# Recognition of ZapA by a nanobody

Target, cell division protein ZapA from Acidobacteriota: MSVKGQLRACQDFLMVGMRSVERSSSLNSEAGRVLRACMDLVEQLVRQSENVKAAEVETTLNVLNKAAAEIQADEASATAVVSALRNAVGRLQALRAEMKGGEVAPR

Starting nanobody: QVQLQESGGGLVQAGGSLRLSCTTSGRISSIYVMSWFRQAPGEEREFVGAILVSVSMTYYADSVKGRFTISRDNAKNTFYLQMNSLKTEDTAVYYCAAVAKPPDDSNEKRWYWGQGTQVTVSS

Computed backbone of the complex, before any changes:
């Protein structure tokens, strides 16, 4: 539940950013292209759900976090993308903490 | 099946340089992300850096920023990790990992992992 729920929440935040990019016709901007690449990463994690590995979460978290920090502001869509990435990072940080704190393996 | 193979590891003195390669095998239609990790004995696997292929943007861990560079050979599905100003702390097994589309018709992106290559930095 919490792993899959956290990953879907992460995806939902990125989808909000994607709607902003679409509304402003910014799909081919730097921010729009970076957001799409980040959504591809998160989509793969959602597909793996119960089978996600800590390293895959760590890669995704680091990429999104650094992307949010490095996207140059150019238009309003860039601001929405950075906000979406930061919200998604927060969910991945919570997931990473849960994976470490909940280390009692079922079976 | 898609496989990743690291090469280029070895023994190098501190201050030296080494270039690792990550080559994909099998029939890959596209690679979306390529990431490097490293693992020293008794430690958890550590993120080193990644490239978002579609936008050619690279990201690095703070511990290697300014010293390591990820690049790609567009003519081949080969990615490089150029490691400069190496320190003994960089000693580890280095792994590449990628999010790629497999050769089947699923259109599903998957994580693929290499087997690792040893890098040893001596003082």

The site is helical, with nonpolar target residues Val34, Ala37, Leu41 and Val63 among charged ones such as Asp40, Lys66 and Glu70. The binder engages it through all three CDR loops and its framework. Numbering runs sequentially along each chain, without an antibody scheme. All structures and binding effects here come from computation rather than measurement.

## 1. S35R

Binder Ser35, in CDR1, grazes target Thr59. There is reason to expect that S35R makes binding much weaker. No reliable pose emerges, but arginine may be too large for this space. The starting design remains the running best.

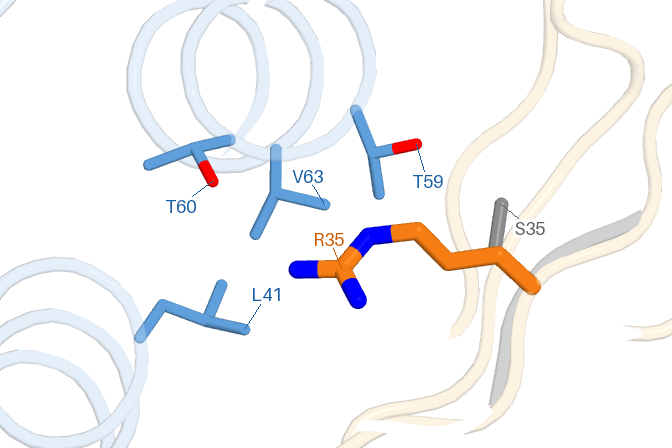
S35R laid onto the earlier pose, with the old side chain gray, the new one orange, and target Leu41, Thr59, Thr60 and Val63 blue. Dashes in these pictures mark polar contacts in a single prediction; the discussion ignores those that don't recur across predictions.

## 2. Y32N and S35L

In CDR1, Tyr32 lightly contacts target Asp40, as Ser35 does target Thr59. Computationally, the binder carrying Y32N and S35L binds less favorably than the running best. Its pose is uncertain. Crowding at position 35 is again plausible, though either substitution could be responsible.

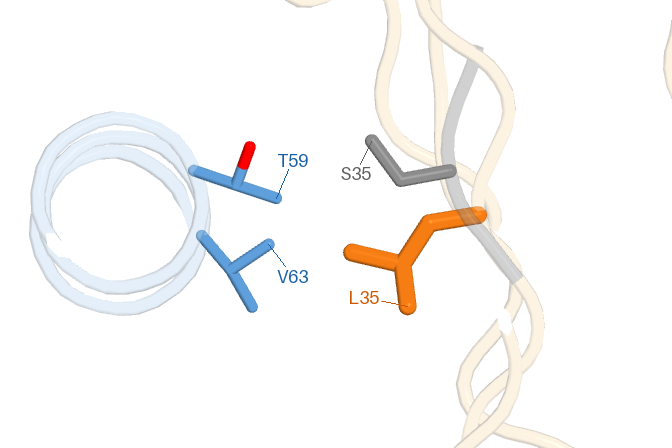
S35L beside target Thr59 and Val63.

## 3. M57K and K101R

Met57 in CDR2 rests against target Val34, while Lys101 in CDR3 has no stable partner. Predicted affinity for the M57K/K101R variant rises sharply, making it the running best. Lys57 packs against target Glu30 and forms a salt bridge with it; Arg101 remains unengaged. The new charge pair is a plausible cause, although neither substitution is tested alone.

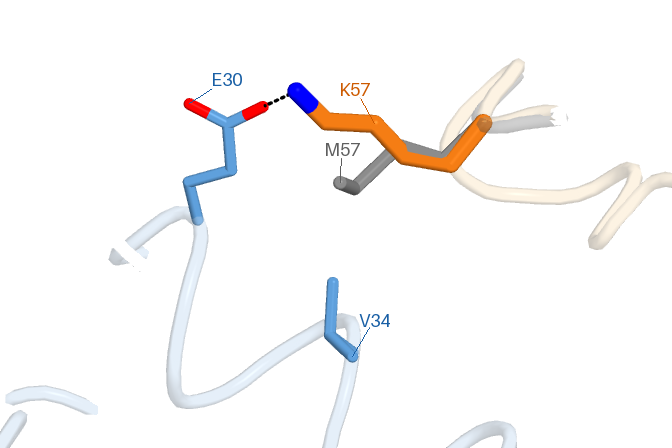
M57K with target Glu30 and Val34.

## 4. A100R

Ala100 in CDR3 makes no lasting target contact. The modelled effect of A100R on binding is favorable, and it is carried forward. Arg100 only brushes target Gln44, but binder Tyr32 now packs against target Asp40 and Gln44, and binder Arg110 hydrogen-bonds to that glutamine. The benefit may therefore come through repositioned neighbors.

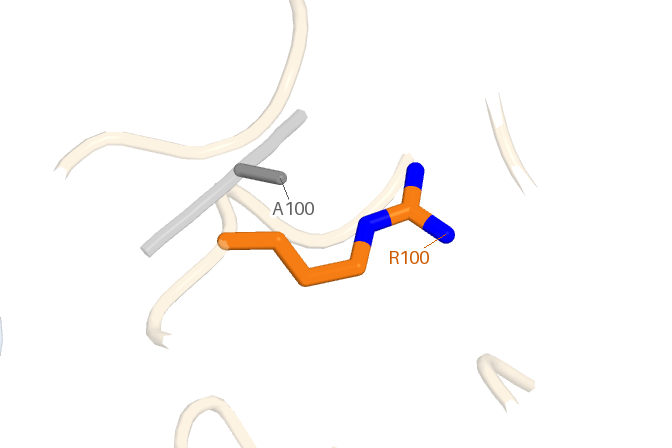
A100R, with no target residue near enough to draw.

## 5. N107T

Asn107, also in CDR3, lacks a steady partner. In silico, N107T should leave affinity about the same, and it is not retained. Thr107 is equally unengaged, which probably explains the indifference, although binder Tyr60 loses its backbone hydrogen bond to target Lys66.

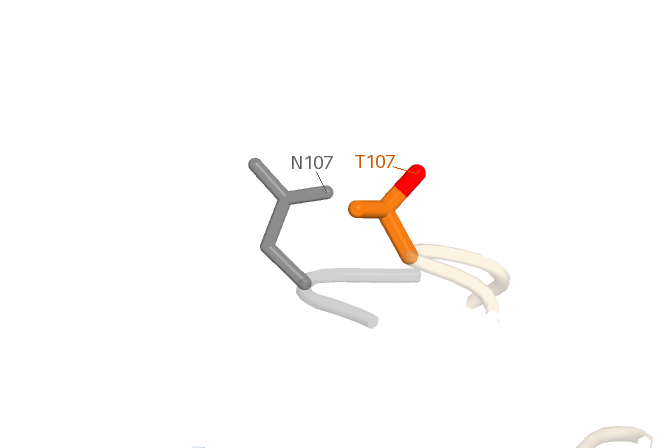
N107T, with no target residue close by.

## 6. V53W, P103G and N107T

Val53 in CDR2 and Pro103 and Asn107 in CDR3 hold no steady target contacts. Together, these substitutions are expected to weaken binding greatly, and the running best stands. Gly103 grazes target Arg47 and nearby binder residues gain contacts, but Tyr32 loses its packing and Arg110 its hydrogen bond at target Gln44. Since N107T alone appears neutral, tryptophan's bulk or glycine's flexibility is the likelier cause.

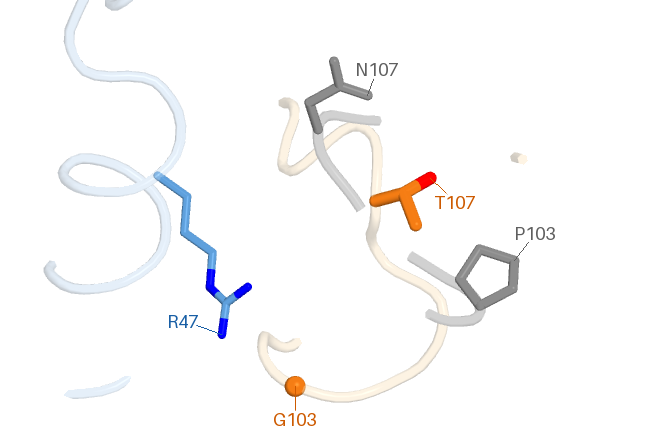
P103G and N107T with target Arg47, the old binder laid onto the new pose.

## 7. L52I, V55L and Y59Q

In CDR2, Leu52 contacts target Ala37 and Val63, Val55 meets target Arg33 and Ala37, and Tyr59 spans target Val63, Lys66, Ala67 and Glu70. Computationally, the triple variant binds far less favorably than the running best. Ile52 shifts to target Val63 and Lys66, Leu55 to target Val34, and Gln59 to target Asn62 and Lys66. Binder Lys57 also loses its bridge to target Glu30, suggesting that the whole loop sits differently.

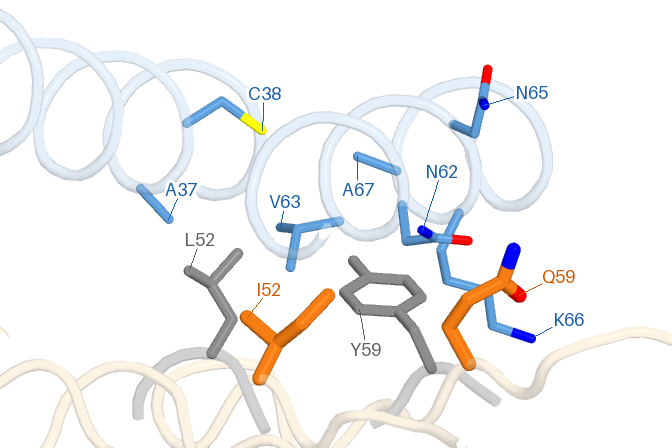
Y59Q and L52I among target Ala37, Asn62, Val63 and Lys66.

## 8. V33L and V55W

Val33 in CDR1 lies against target Leu41, and Val55 in CDR2 against target Arg33 and Ala37. Predicted affinity for the V33L/V55W variant falls steeply, and it is set aside. Both positions keep their partners, and Trp55 adds target Val34. However, binder Ser35 loses a hydrogen bond to target Thr59, and binder Trp111 leaves target Leu41. Added bulk may be displacing neighbors.

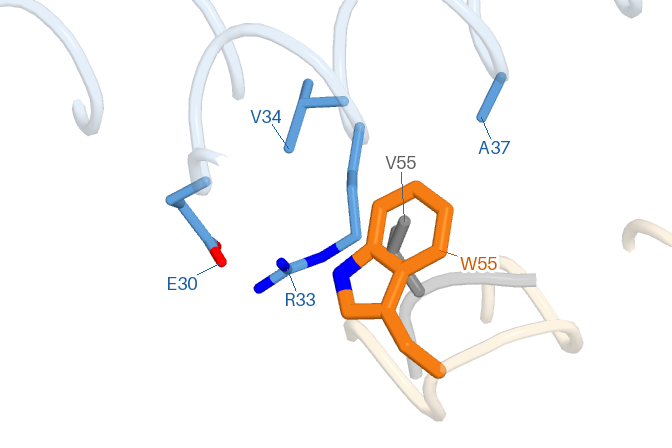
V55W with target Glu30, Arg33, Val34 and Ala37.

## 9. Y59I

Binder Tyr59 lies along the target helix from Val63 to Glu70. The computed effect of Y59I on binding is strongly detrimental, so tyrosine stays. Ile59 keeps target Val63 and Lys66 but misses Ala67 and Glu70. A short, branched side chain apparently cannot cover the surface that the ring does.

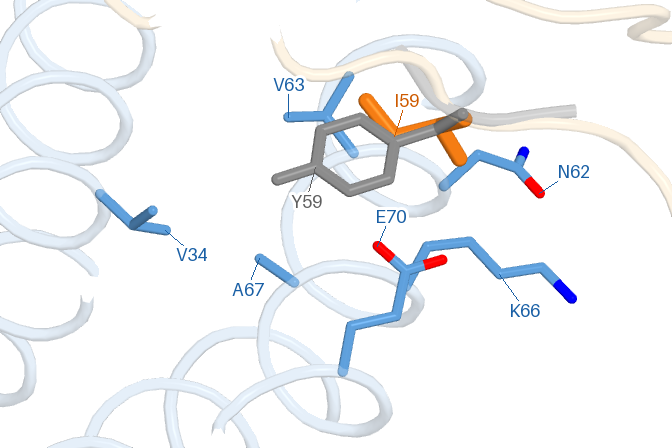
Y59I facing target Val63, Lys66, Ala67 and Glu70.

## 10. L52Y

Binder Leu52 nestles against target Ala37 and Val63. In silico, L52Y should lower affinity greatly, and it is dropped. No dependable pose is available, but a long, rigid side chain with a hydroxyl tip may fit this nonpolar patch poorly.

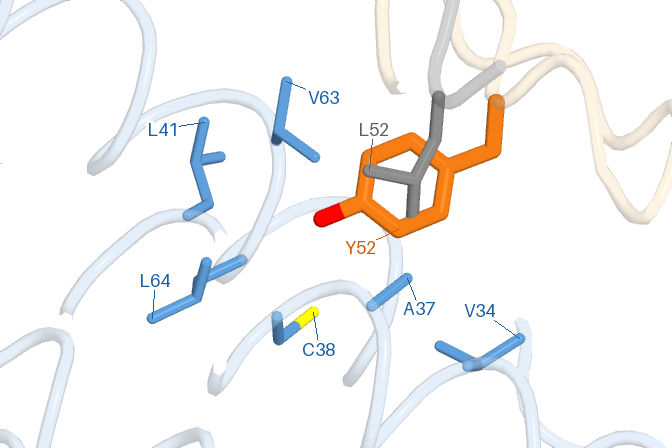
L52Y near target Ala37, Cys38, Leu41 and Val63.

## 11. S54D

Ser54 in CDR2 just reaches target Ala37. There is reason to expect that S54D weakens binding, so serine is kept. Asp54 places its negative charge close to target Asp40, making repulsion the likely cost.

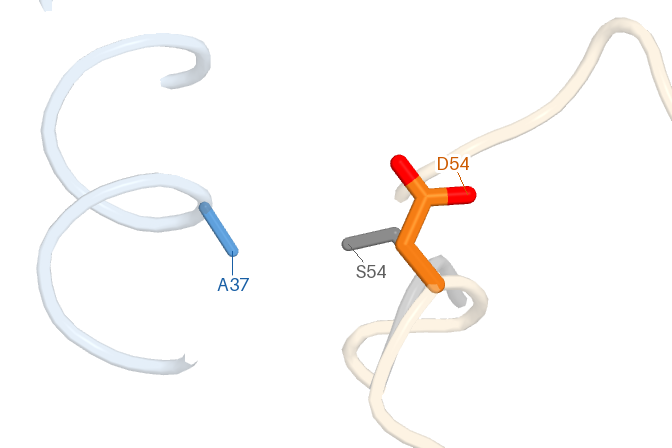
S54D beside target Ala37.

## 12. Y59N

Binder Tyr59 covers target Val63, Lys66, Ala67 and Glu70. Computationally, the Y59N variant binds less favorably than the running best. Asn59 touches only target Asn62 and Lys66. The predicted penalty is milder than with isoleucine, which suggests that the ring's reach matters more than hydrophobicity alone.

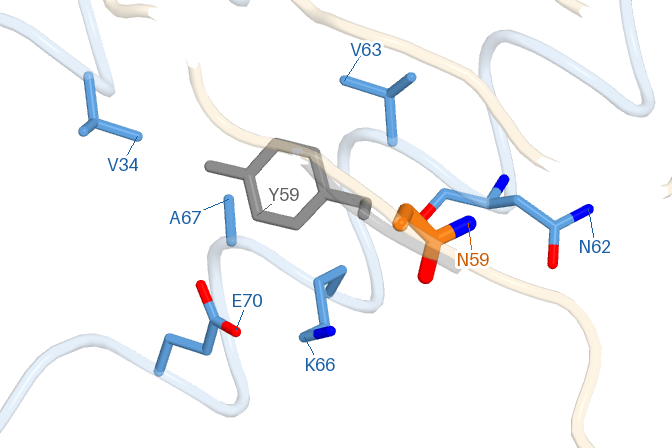
Y59N with target Asn62, Val63, Lys66, Ala67 and Glu70.

## 13. V33W, S35H and T58H

In CDR1, Val33 contacts target Leu41 and Ser35 hydrogen-bonds to target Thr59; Thr58 in CDR2 skims target Glu70. Predicted affinity for this variant drops sharply, leaving the running best unchanged. Trp33 adds target Ala37 and Val63, His35 trades the hydrogen bond for packing, and His58 stays peripheral. Binder Leu52 loses target Val63, perhaps crowded out by the larger CDR1 residues.

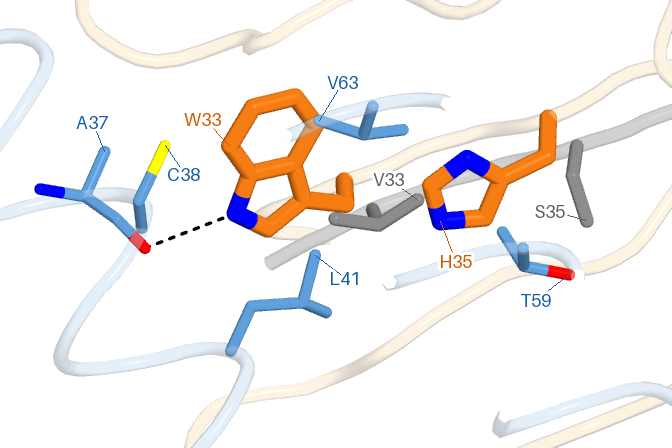
V33W and S35H with target Ala37, Leu41, Thr59 and Val63.

## 14. Y32L

Tyr32 in CDR1 lies against target Asp40 and Gln44. The modelled effect of Y32L on binding is favorable, giving a new running best. Leu32 keeps both partners, and binder Arg101 gains a salt bridge to target Asp40, although binder Ser35 loses its hydrogen bond. The smaller side chain may leave room for the charges to pair.

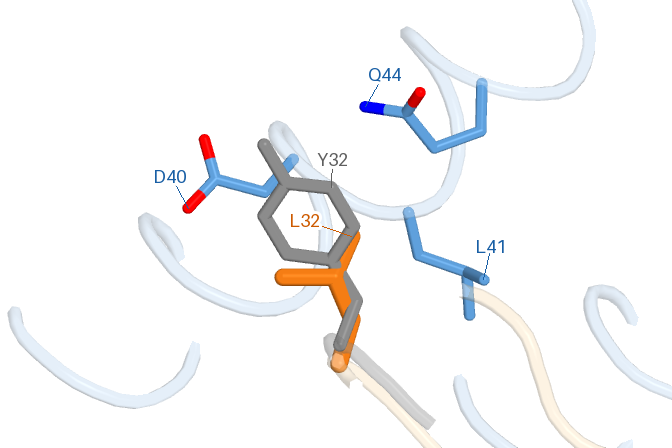
Y32L with target Asp40, Leu41 and Gln44.

## 15. L52F, T58E and R110L

In CDR2, Leu52 contacts target Ala37 and Val63, and Thr58 grazes target Glu70. Arg110 in CDR3 engages target Gln44, Arg47 and Gln48. In silico, the three substitutions should lower affinity greatly, and none is kept. Phe52 adds target Cys38 and Leu41, Glu58 stays peripheral, and Leu110 retains only packing against target Gln44. Crowding at position 52 or the lost hydrogen bond from Arg110 could account for the decline.

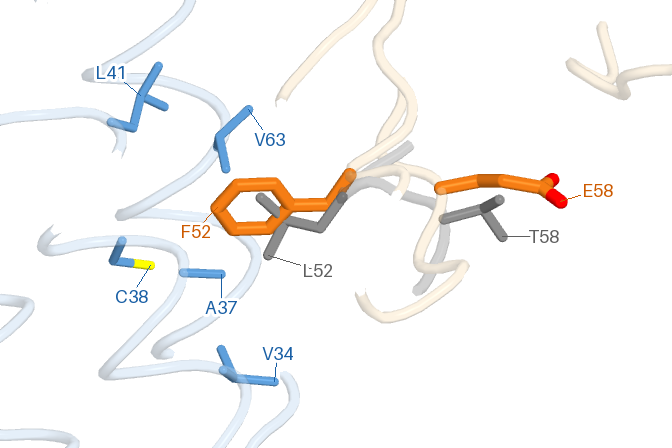
L52F and T58E with target Ala37, Cys38, Leu41 and Val63.

## 16. V33A, N107T and W111Q

Binder Val33 touches target Leu41. In CDR3, Asn107 is unengaged and Trp111 covers target Leu41, Leu45, Glu56 and Thr59. There is reason to expect stronger binding from these substitutions, and all are retained. Ala33 keeps target Leu41, and Thr107 stays free. Gln111 keeps target Leu45 and Glu56 and makes a backbone hydrogen bond with target Gln48, while binder Ser35 regains its bond to target Thr59. Smaller side chains may let the surfaces settle together, though their separate contributions are unknown.

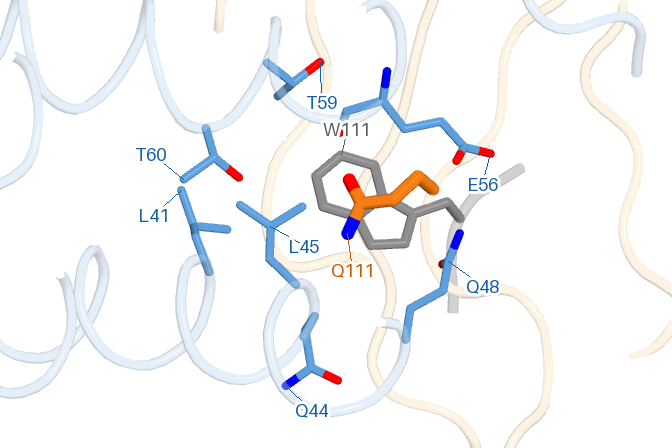
W111Q with target Leu41, Leu45, Gln48, Glu56 and Thr59.

## The resulting interface

The best design overall carries Y32L, V33A, M57K, A100R, K101R, N107T and W111Q, and is predicted to bind far better than the start.

Final nanobody: QVQLQESGGGLVQAGGSLRLSCTTSGRISSILAMSWFRQAPGEEREFVGAILVSVSKTYYADSVKGRFTISRDNAKNTFYLQMNSLKTEDTAVYYCAAVRRPPDDSTEKRQYWGQGTQVTVSS

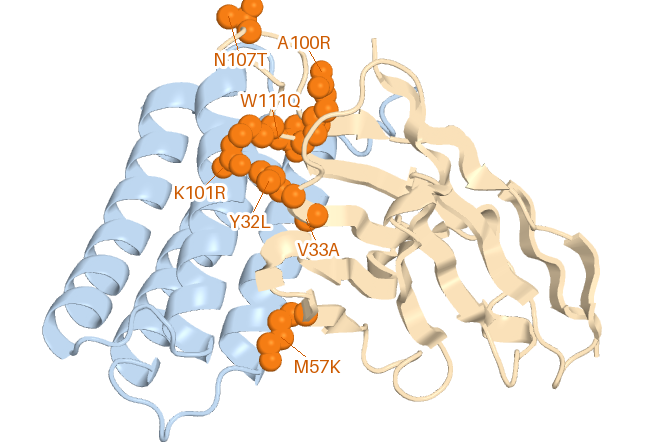
The final complex, with the target pale blue, the binder pale orange and the substituted side chains as orange spheres.

The predictions favor closely fitted nonpolar contacts: binder Leu52 against target Ala37, Leu41 and Val63, binder Leu32 and a small residue at 33 against target Leu41, and the ring of binder Tyr59 along the helix bearing target Lys66. They also favor complementary charges, with binder Lys57, Arg101 and Asp62 facing target Glu30, Asp40 and Lys66, respectively. Binder Ser35, Arg110 and Gln111 supply hydrogen bonds to target Thr59, Gln44 and Gln48.

The predictions disfavor variants with bulk at binder positions 33 or 35, a ring at 52, a shorter side chain at 59, or a negative charge at 54. On this surface, a larger residue often gains contacts while its neighbors lose theirs.